Side-chain changes in a minibinder against a Mycobacteriales aminotransferase

The target is an aminotransferase from Mycobacteriales, possibly a single domain of it.

Target sequence: MRAVTSTELRDHLLRGKPYAFDPYRGTDLAQGVPRPFKAAKLGLEPFRYCPLCGRRMVTQVLPNGWTARCSRHGEISSYLFEH

Starting binder sequence: DPYDSNPPAGMNIYEDENGNIVIDLKLGKRVYRLILPKDVDPDVVDEIIHFYHRIMILYEKLMSQ

Predicted structure:
């Protein structure tokens, strides 16, 4: 079975929509006591949990960047957070 | 895809079939695998990833000379 490539995660982030799950801990941010994480970490630290569903991602880190893939919502890279 | 090349340093983080956290650190031709139980504190995993990332950067500087 060949995987169908999704752009849902990339599109969600490009539109600036809020995160449903913490990308570093996988915790549900929609519960009434969300844990803050520093905005400076967004894009600088490799995502390990999908912000849309909280599933653990497959992450590749290189010296100058990273990619992370959610099996349901697609792949993103650190390039997404650069100008 | 530049991330599909065979770079001198890299790190892959994923889960094995039992849910363990696997971190493969590649330095040149050598690969070092760390396997962590699935219940390890996520903050500890973050610290290991930061430490390995610093090692990758230093390795790249060493090999660029």
């Amino acid at each position: 079975m060949r995987a169908v490539t999704s752009t849902e995660l990339r599109d969600h982030l490009l539109r600036g929509k809020p995160y449903a799950f913490d990308p570093y801990r996988g915790t549900d941010l929609a519960q009434g006591v969300p844990r803050p994480f520093k905005a400076a970490k967004l894009g600088l630290e490799p995502f390990r949990y999908c912000p849309l569903c909280g599933r653990r991602m497959v992450t590749q880190v290189l010296p100058n960047g990273w990619t992370a893939r959610c099996s349901r919502h697609g792949e993103i890279s650190s390039y997404l957070f650069e100008h | 895809d530049p991330y599909d090349s065979n770079p001198p340093a890299g790190m892959n983080i994923y889960e094995d079939e039992n849910g363990n956290i696997v971190i493969d650190l590649k330095l040149g031709k050598r690969v070092y695998r760390l396997i962590l139980p699935k219940d390890v504190d996520p903050d500890v995993v973050d610290e290991i990833i930061h430490f390995y990332h610093r090692i990758m950067i230093l390795y790249e500087k060493l090999m660029s000379q």

All structures here are computed, so every effect on binding is a prediction rather than a measurement.

Step 1 gives the binder's first strand valine in place of Ala9, tyrosine in place of Asn12 and arginine in place of Glu15. Ala9 grazes target Leu62 and Pro63, Asn12 rests against target Gln60, and Glu15 forms a salt bridge with target Arg56. With these mutations, the predicted interaction is essentially undisturbed, and the starting design remains the incumbent, the best so far. Val9 settles against target Pro63 and Tyr12 against target Gln60, while Arg15 hydrogen-bonds to target Tyr49 but brings positive charge close to target Arg56. Gains and losses may cancel.

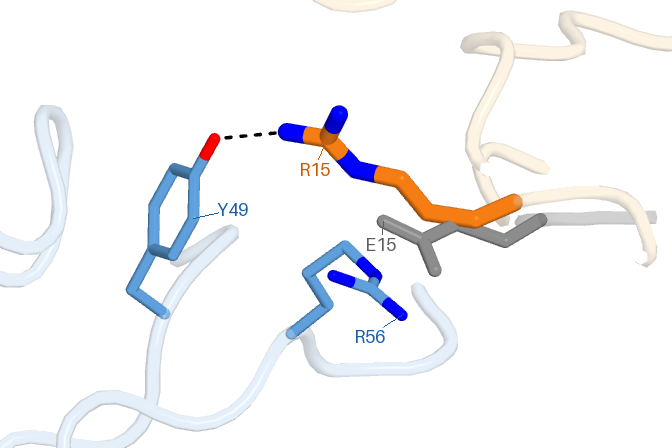
Arginine in place of binder Glu15 near target Tyr49 and Arg56, with the old side chain gray, the new one orange and target residues blue. Throughout, dashed lines are the polar contacts of just the one model drawn; the text follows the consensus of the predictions, so the two can differ.

Step 2 puts glutamate in place of Tyr3, aspartate in place of Ser5 and glutamate in place of Asp43. In the binder's opening loop, Tyr3 lies against target Leu62 and Gly65, and Ser5 has no lasting partner; in its helix, Asp43 pairs with target Arg25. Should the binder carry these mutations, its predicted affinity will hold about steady, so they are not kept. Neither new loop residue engages the target, and Glu43 preserves the salt bridge. The tyrosine's packing may be dispensable.

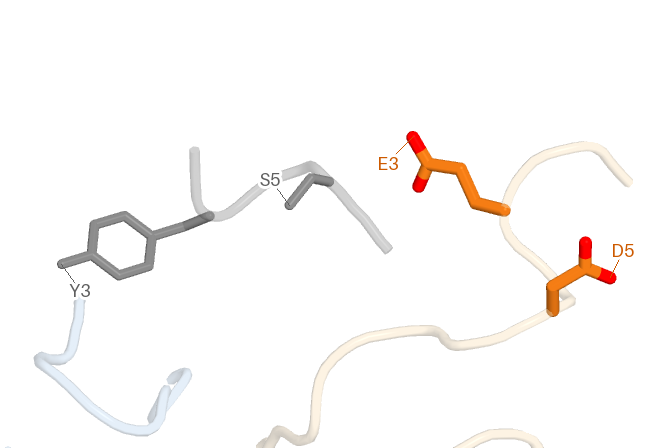
Glutamate in place of binder Tyr3 and aspartate in place of Ser5, with the old binder laid onto the new pose and no target residue near enough to draw.

Step 3 tries glutamine in place of Ile13, a binder strand residue that packs against target Thr59 and hydrogen-bonds to it backbone to backbone. In the predictions, this mutation appears to compromise binding severely, and it is dropped. The variant cannot be placed reliably on the target. Glutamine has the same backbone groups to offer, so the likely cause is the loss of a nonpolar, strand-favoring side chain.

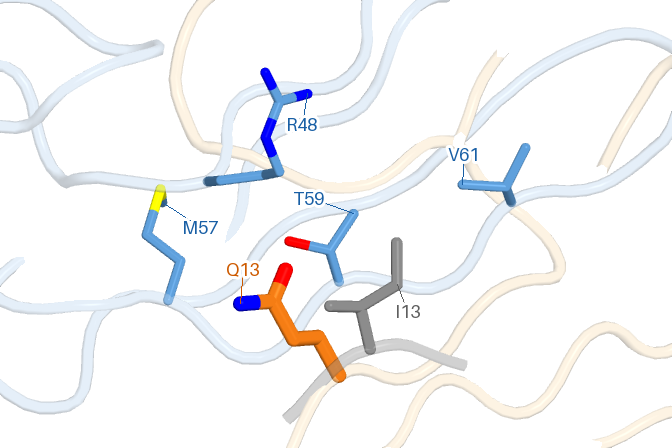
Glutamine in place of binder Ile13, laid onto the earlier pose, with target Arg48, Met57, Thr59 and Val61.

Step 4 puts aspartate in place of Pro42, which sits in the binder's helix against target Arg25. Compared with the incumbent, this produces tighter predicted binding, and the variant takes over. Asp42 still touches target Arg25, and adds a salt bridge and a backbone hydrogen bond with target Arg48 and a hydrogen bond to target Tyr49. Binder Val45 also comes against target Arg48. A small acid plausibly suits this patch of positive charges and hydrogen-bond donors.

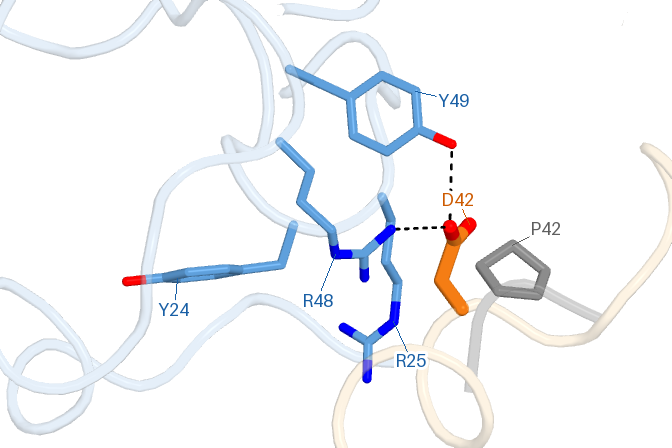
Aspartate in place of binder Pro42, with target Tyr24, Arg25, Arg48 and Tyr49.

Step 5 has arginine in place of His50, a binder helix residue that hydrogen-bonds to target Glu45. Due to this mutation, the modelled interaction is reinforced, and Arg50 joins Asp42 in the incumbent. Arginine forms a salt bridge with target Glu45, which presumably outweighs its closeness to the positive target Lys41.

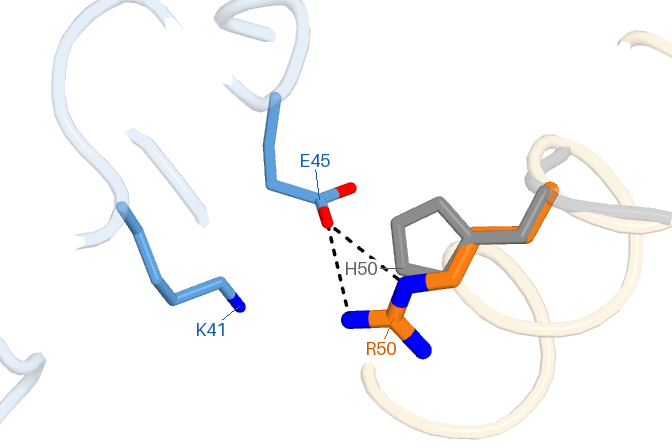
Arginine in place of binder His50, with target Lys41 and Glu45.

Step 6 gives the binder tryptophan in place of Asn12, arginine in place of Tyr14 and lysine in place of His53. Asn12 now only brushes target Thr59 and Gln60, and Tyr14 leans on target Val58. His53, in the helix, touches target Val61 and Pro63 and hydrogen-bonds to the backbone of target Leu62 and Pro63. Should the binder carry all three, its expected affinity will change little, so the incumbent stays. Trp12 covers target Val58 and Gln60, Arg14 still reaches target Val58, and Lys53 retains the packing without the hydrogen bonds. Added packing may offset that loss.

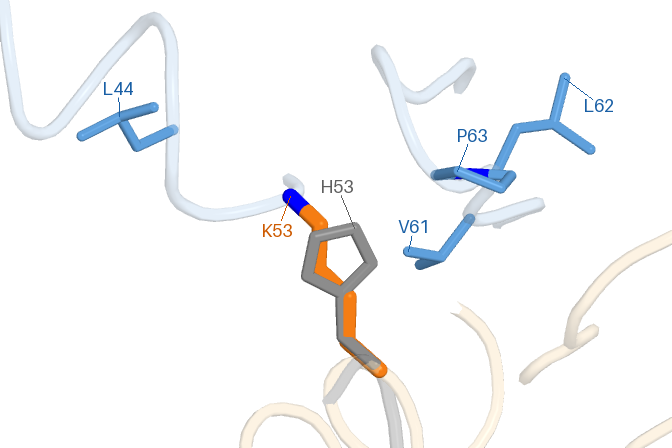
Lysine in place of binder His53, with target Leu44, Val61, Leu62 and Pro63.

Step 7 tries alanine in place of binder Asp42, the partner of target Arg25, Arg48 and Tyr49. As modelled, the mutation appears to compromise binding, and aspartate is retained. Ala42 touches only target Arg25. This suggests that the gain in step 4 comes from the acid's interactions, beyond the mere removal of proline.

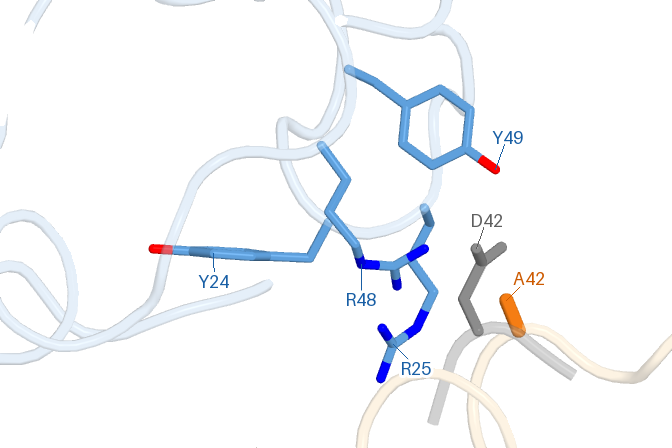
Alanine in place of binder Asp42, with target Tyr24, Arg25, Arg48 and Tyr49.

Step 8 puts arginine in place of binder Ile13, which pairs with target Thr59. Set against the incumbent, this produces far looser predicted binding and is discarded. No dependable bound arrangement emerges. A long, charged side chain probably fits poorly where isoleucine packs, particularly with target Arg48 nearby.

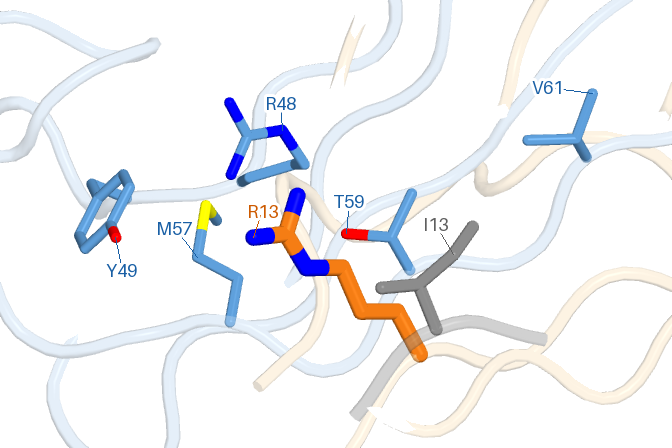
Arginine in place of binder Ile13, laid onto the earlier pose, with target Arg48, Tyr49, Met57, Thr59 and Val61.

Step 9 combines arginine in place of Glu15, asparagine in place of Asp42 and leucine in place of Ile49. The two binder acids pair with target Arg56 and Arg48 respectively, while binder Ile49 skims target Pro46, Arg48 and Val61. Due to these mutations, the predicted interaction is badly undermined, and none is kept. The pose is too uncertain to read contacts from. Removing both acids from an arginine-rich surface is a plausible cause, though no single mutation can be blamed.

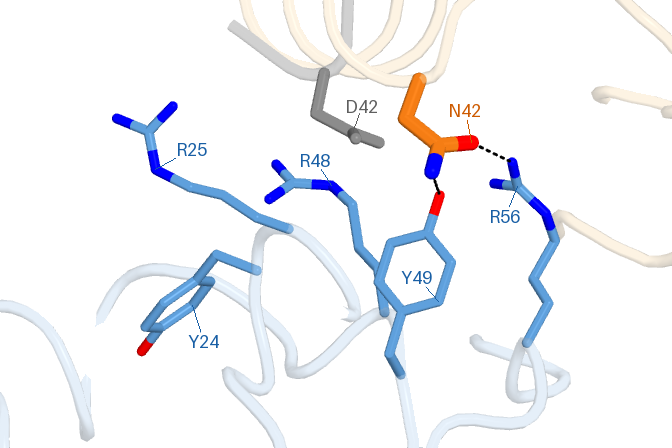
Asparagine in place of binder Asp42, with target Tyr24, Arg25, Arg48, Tyr49 and Arg56.

Step 10 has glutamate in place of binder Arg50, which bridges to target Glu45 near target Lys41. Should the binder carry this mutation, its predicted affinity will fall, so arginine stays. Glu50 and binder Asp46 now both put negative charge near target Glu45. Arginine ranks above histidine here and glutamate below arginine, suggesting that the target's Glu45 matters more to this position than its Lys41.

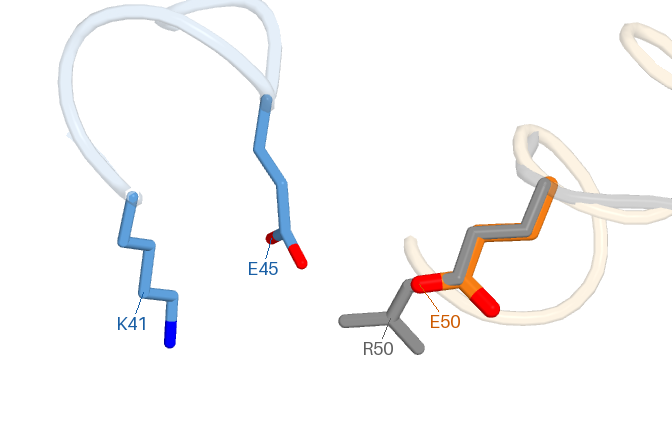
Glutamate in place of binder Arg50, with target Lys41 and Glu45.

Step 11 gives the binder leucine in place of Ile13, leucine in place of Tyr14 and tyrosine in place of Asp43. Ile13 and Tyr14 lie against target Thr59 and Val58 respectively, and Asp43 forms salt bridges with target Arg25 and Arg35. By the computation, the set appears to compromise binding, and the incumbent stands. Leu13 preserves isoleucine's contacts, but Leu14 and Tyr43 find no stable partner, and binder Asp42 loses part of its hold on target Arg48 and Tyr49. The cost may therefore lie outside position 13.

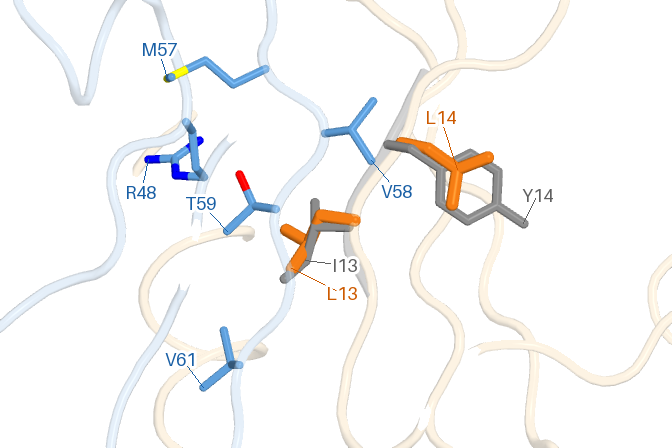
Leucines in place of binder Ile13 and Tyr14, with target Arg48, Met57, Val58, Thr59 and Val61.

Step 12 puts glycine in place of Met11, serine in place of Asp43 and leucine in place of Glu60. Binder Met11 packs against target Val61 and pairs with its backbone, Asp43 bridges to target Arg25 and Arg35, and Glu60, late in the helix, touches target Pro63. Relative to the incumbent, the trio produces much looser computed binding and is set aside. Gly11 keeps the backbone bond but loses the packing, Ser43 disengages, and Leu60 still meets target Pro63. Both losses may contribute, and flexible glycine may also loosen the strand.

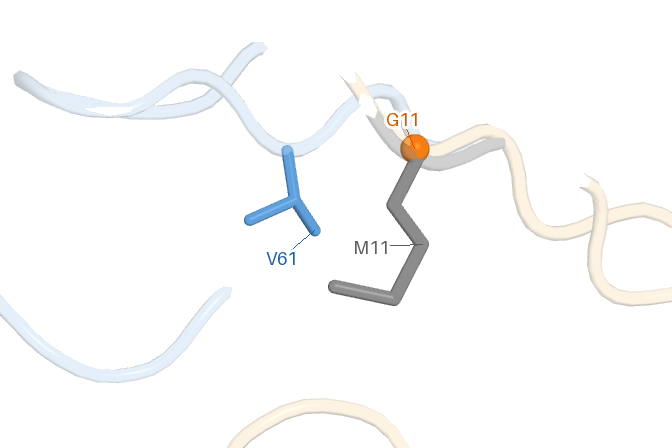
Glycine in place of binder Met11, with target Val61.

Step 13 combines proline in place of Asp1, valine in place of Ala9 and tryptophan in place of Asn12. In the incumbent, Asp1 has no lasting target contact, Ala9 grazes target Leu62 and Pro63, and Asn12 brushes target Thr59 and Gln60. Due to these mutations, the predicted interaction is reinforced, and all three are carried forward. Pro1 stays free, Val9 rests on target Pro63, and Trp12 packs against and hydrogen-bonds to target Gln60. Binder Pro2 now engages target Val58 and Arg69, and binder Ser5 reaches target Gln60, although binder His53 and Met56 lose some contacts. Fuller coverage of the target strand may explain the gain, but Val9 and Trp12 each occur in a neutral combination too, so neither earns the credit alone.

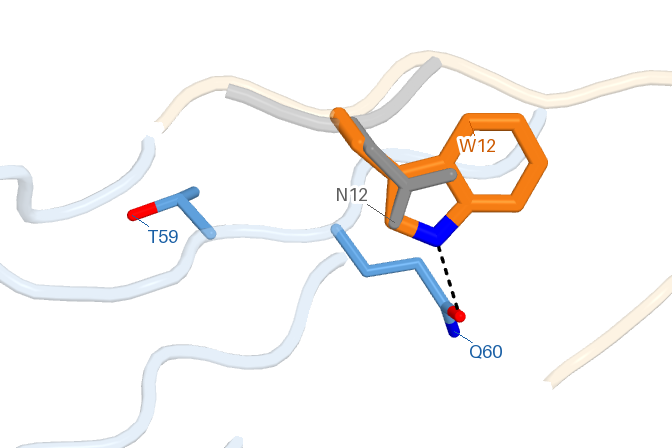
Tryptophan in place of binder Asn12, with target Thr59 and Gln60.

Step 14 gives the binder phenylalanine in place of Pro7, phenylalanine in place of Tyr14 and tryptophan in place of Lys38. Pro7, in the opening loop, touches target Leu62, Tyr14 touches target Val58, and Lys38, in a later loop, makes a backbone hydrogen bond to target Arg56. Should the binder carry these mutations, its modelled affinity will fall steeply, so they are rejected. Each new residue keeps its predecessor's contact, which leaves the drop unexplained locally. Hydrogen bonds from binder Pro2, Ser5 and Asp42 disappear, hinting at an indirect effect.

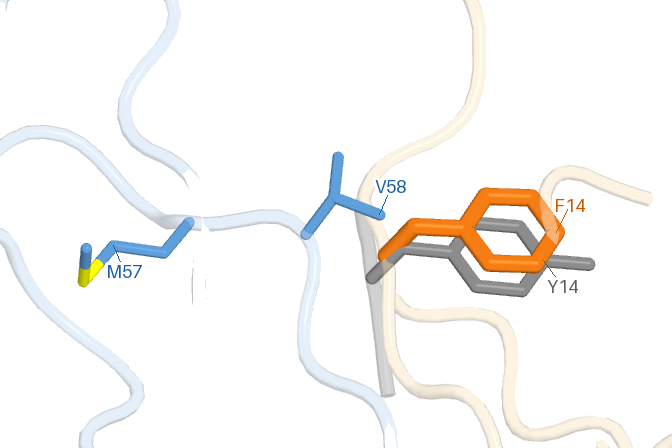
Phenylalanine in place of binder Tyr14, with target Met57 and Val58.

Step 15 tries glutamate in place of binder Lys38, whose backbone bonds to target Arg56. In the predictions, the charge reversal appears to be neutral, and lysine remains. Glu38 makes the same bond, which presumably does not depend on side-chain charge.

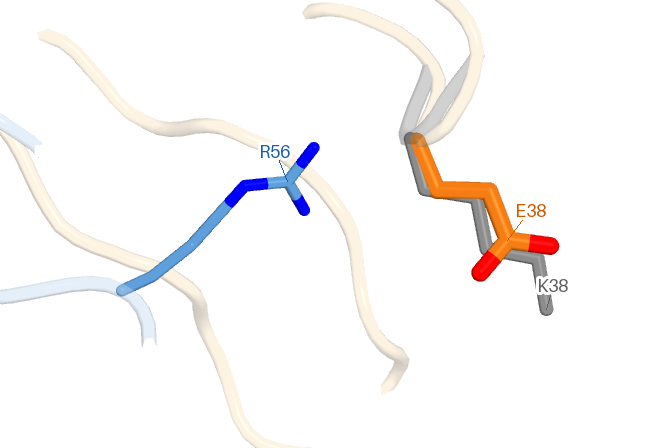
Glutamate in place of binder Lys38, with target Arg56.

Step 16 puts lysine in place of binder Ile13, the strand partner of target Thr59. Compared with the incumbent, this produces far looser predicted binding, so isoleucine stays. Lys13 keeps the backbone bond but no longer packs against target Thr59, and binder Trp12, Ile21 and Lys38 also lose contacts. Taken with glutamine and arginine, this suggests that backbone pairing is insufficient without nonpolar packing.

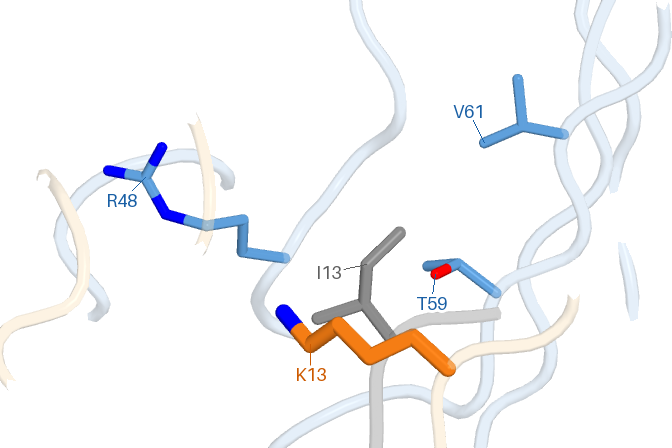
Lysine in place of binder Ile13, with target Arg48, Thr59 and Val61.

Step 17 has glutamine in place of binder Lys38, the loop residue bonded to target Arg56. With this mutation, the computed interaction is largely undisturbed, and the incumbent is kept. The backbone bond persists, again suggesting tolerance among polar side chains. Binder Asp46 loses its salt bridge with target Lys41 at no evident cost.

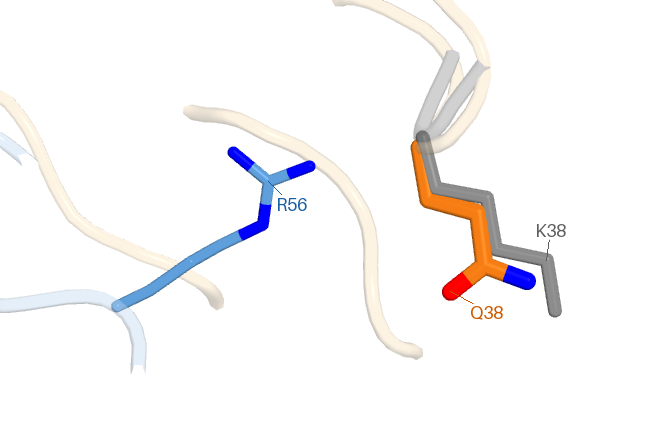
Glutamine in place of binder Lys38, with target Arg56.

The best design overall is that of step 13, which carries Pro1, Val9, Trp12, Asp42 and Arg50 and is predicted to bind far better than the start, with a confidently modelled interface.

Final binder sequence: PPYDSNPPVGMWIYEDENGNIVIDLKLGKRVYRLILPKDVDDDVVDEIIRFYHRIMILYEKLMSQ

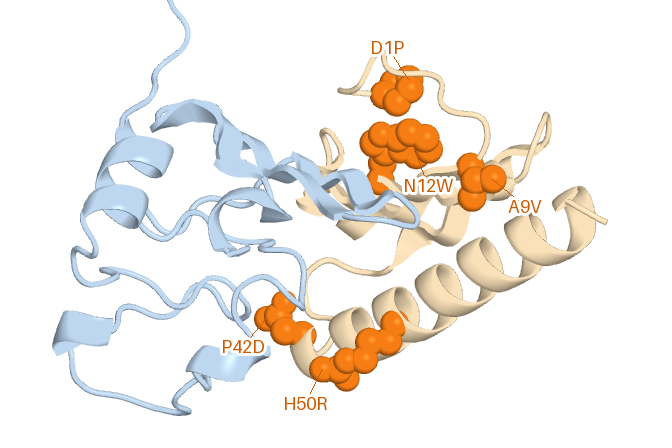
The whole final complex, with the target pale blue, the binder pale orange and side chains that differ from the start as orange spheres.

The predictions favor a binder strand that pairs through positions 11 and 13 with the backbone of target Val61 and Thr59 and supports that pairing with nonpolar side chains. The case is strongest for binder Ile13. Met11, Tyr14 against target Val58, Val9 against target Pro63 and Trp12 against target Gln60 have support only from combined mutations.

Along the binder's helix, the predictions favor complementary charge: aspartate at 42 for target Arg48 and Tyr49, arginine at 50 for target Glu45, and probably an acid at 43 for target Arg25. Binder loop position 38 acts through its backbone and accepts lysine, glutamate or glutamine. They disfavor glutamine or a positive charge at binder position 13, loss of the acid at 42 and a negative charge at 50, and, less certainly, glycine at 11 or an uncharged residue at 43.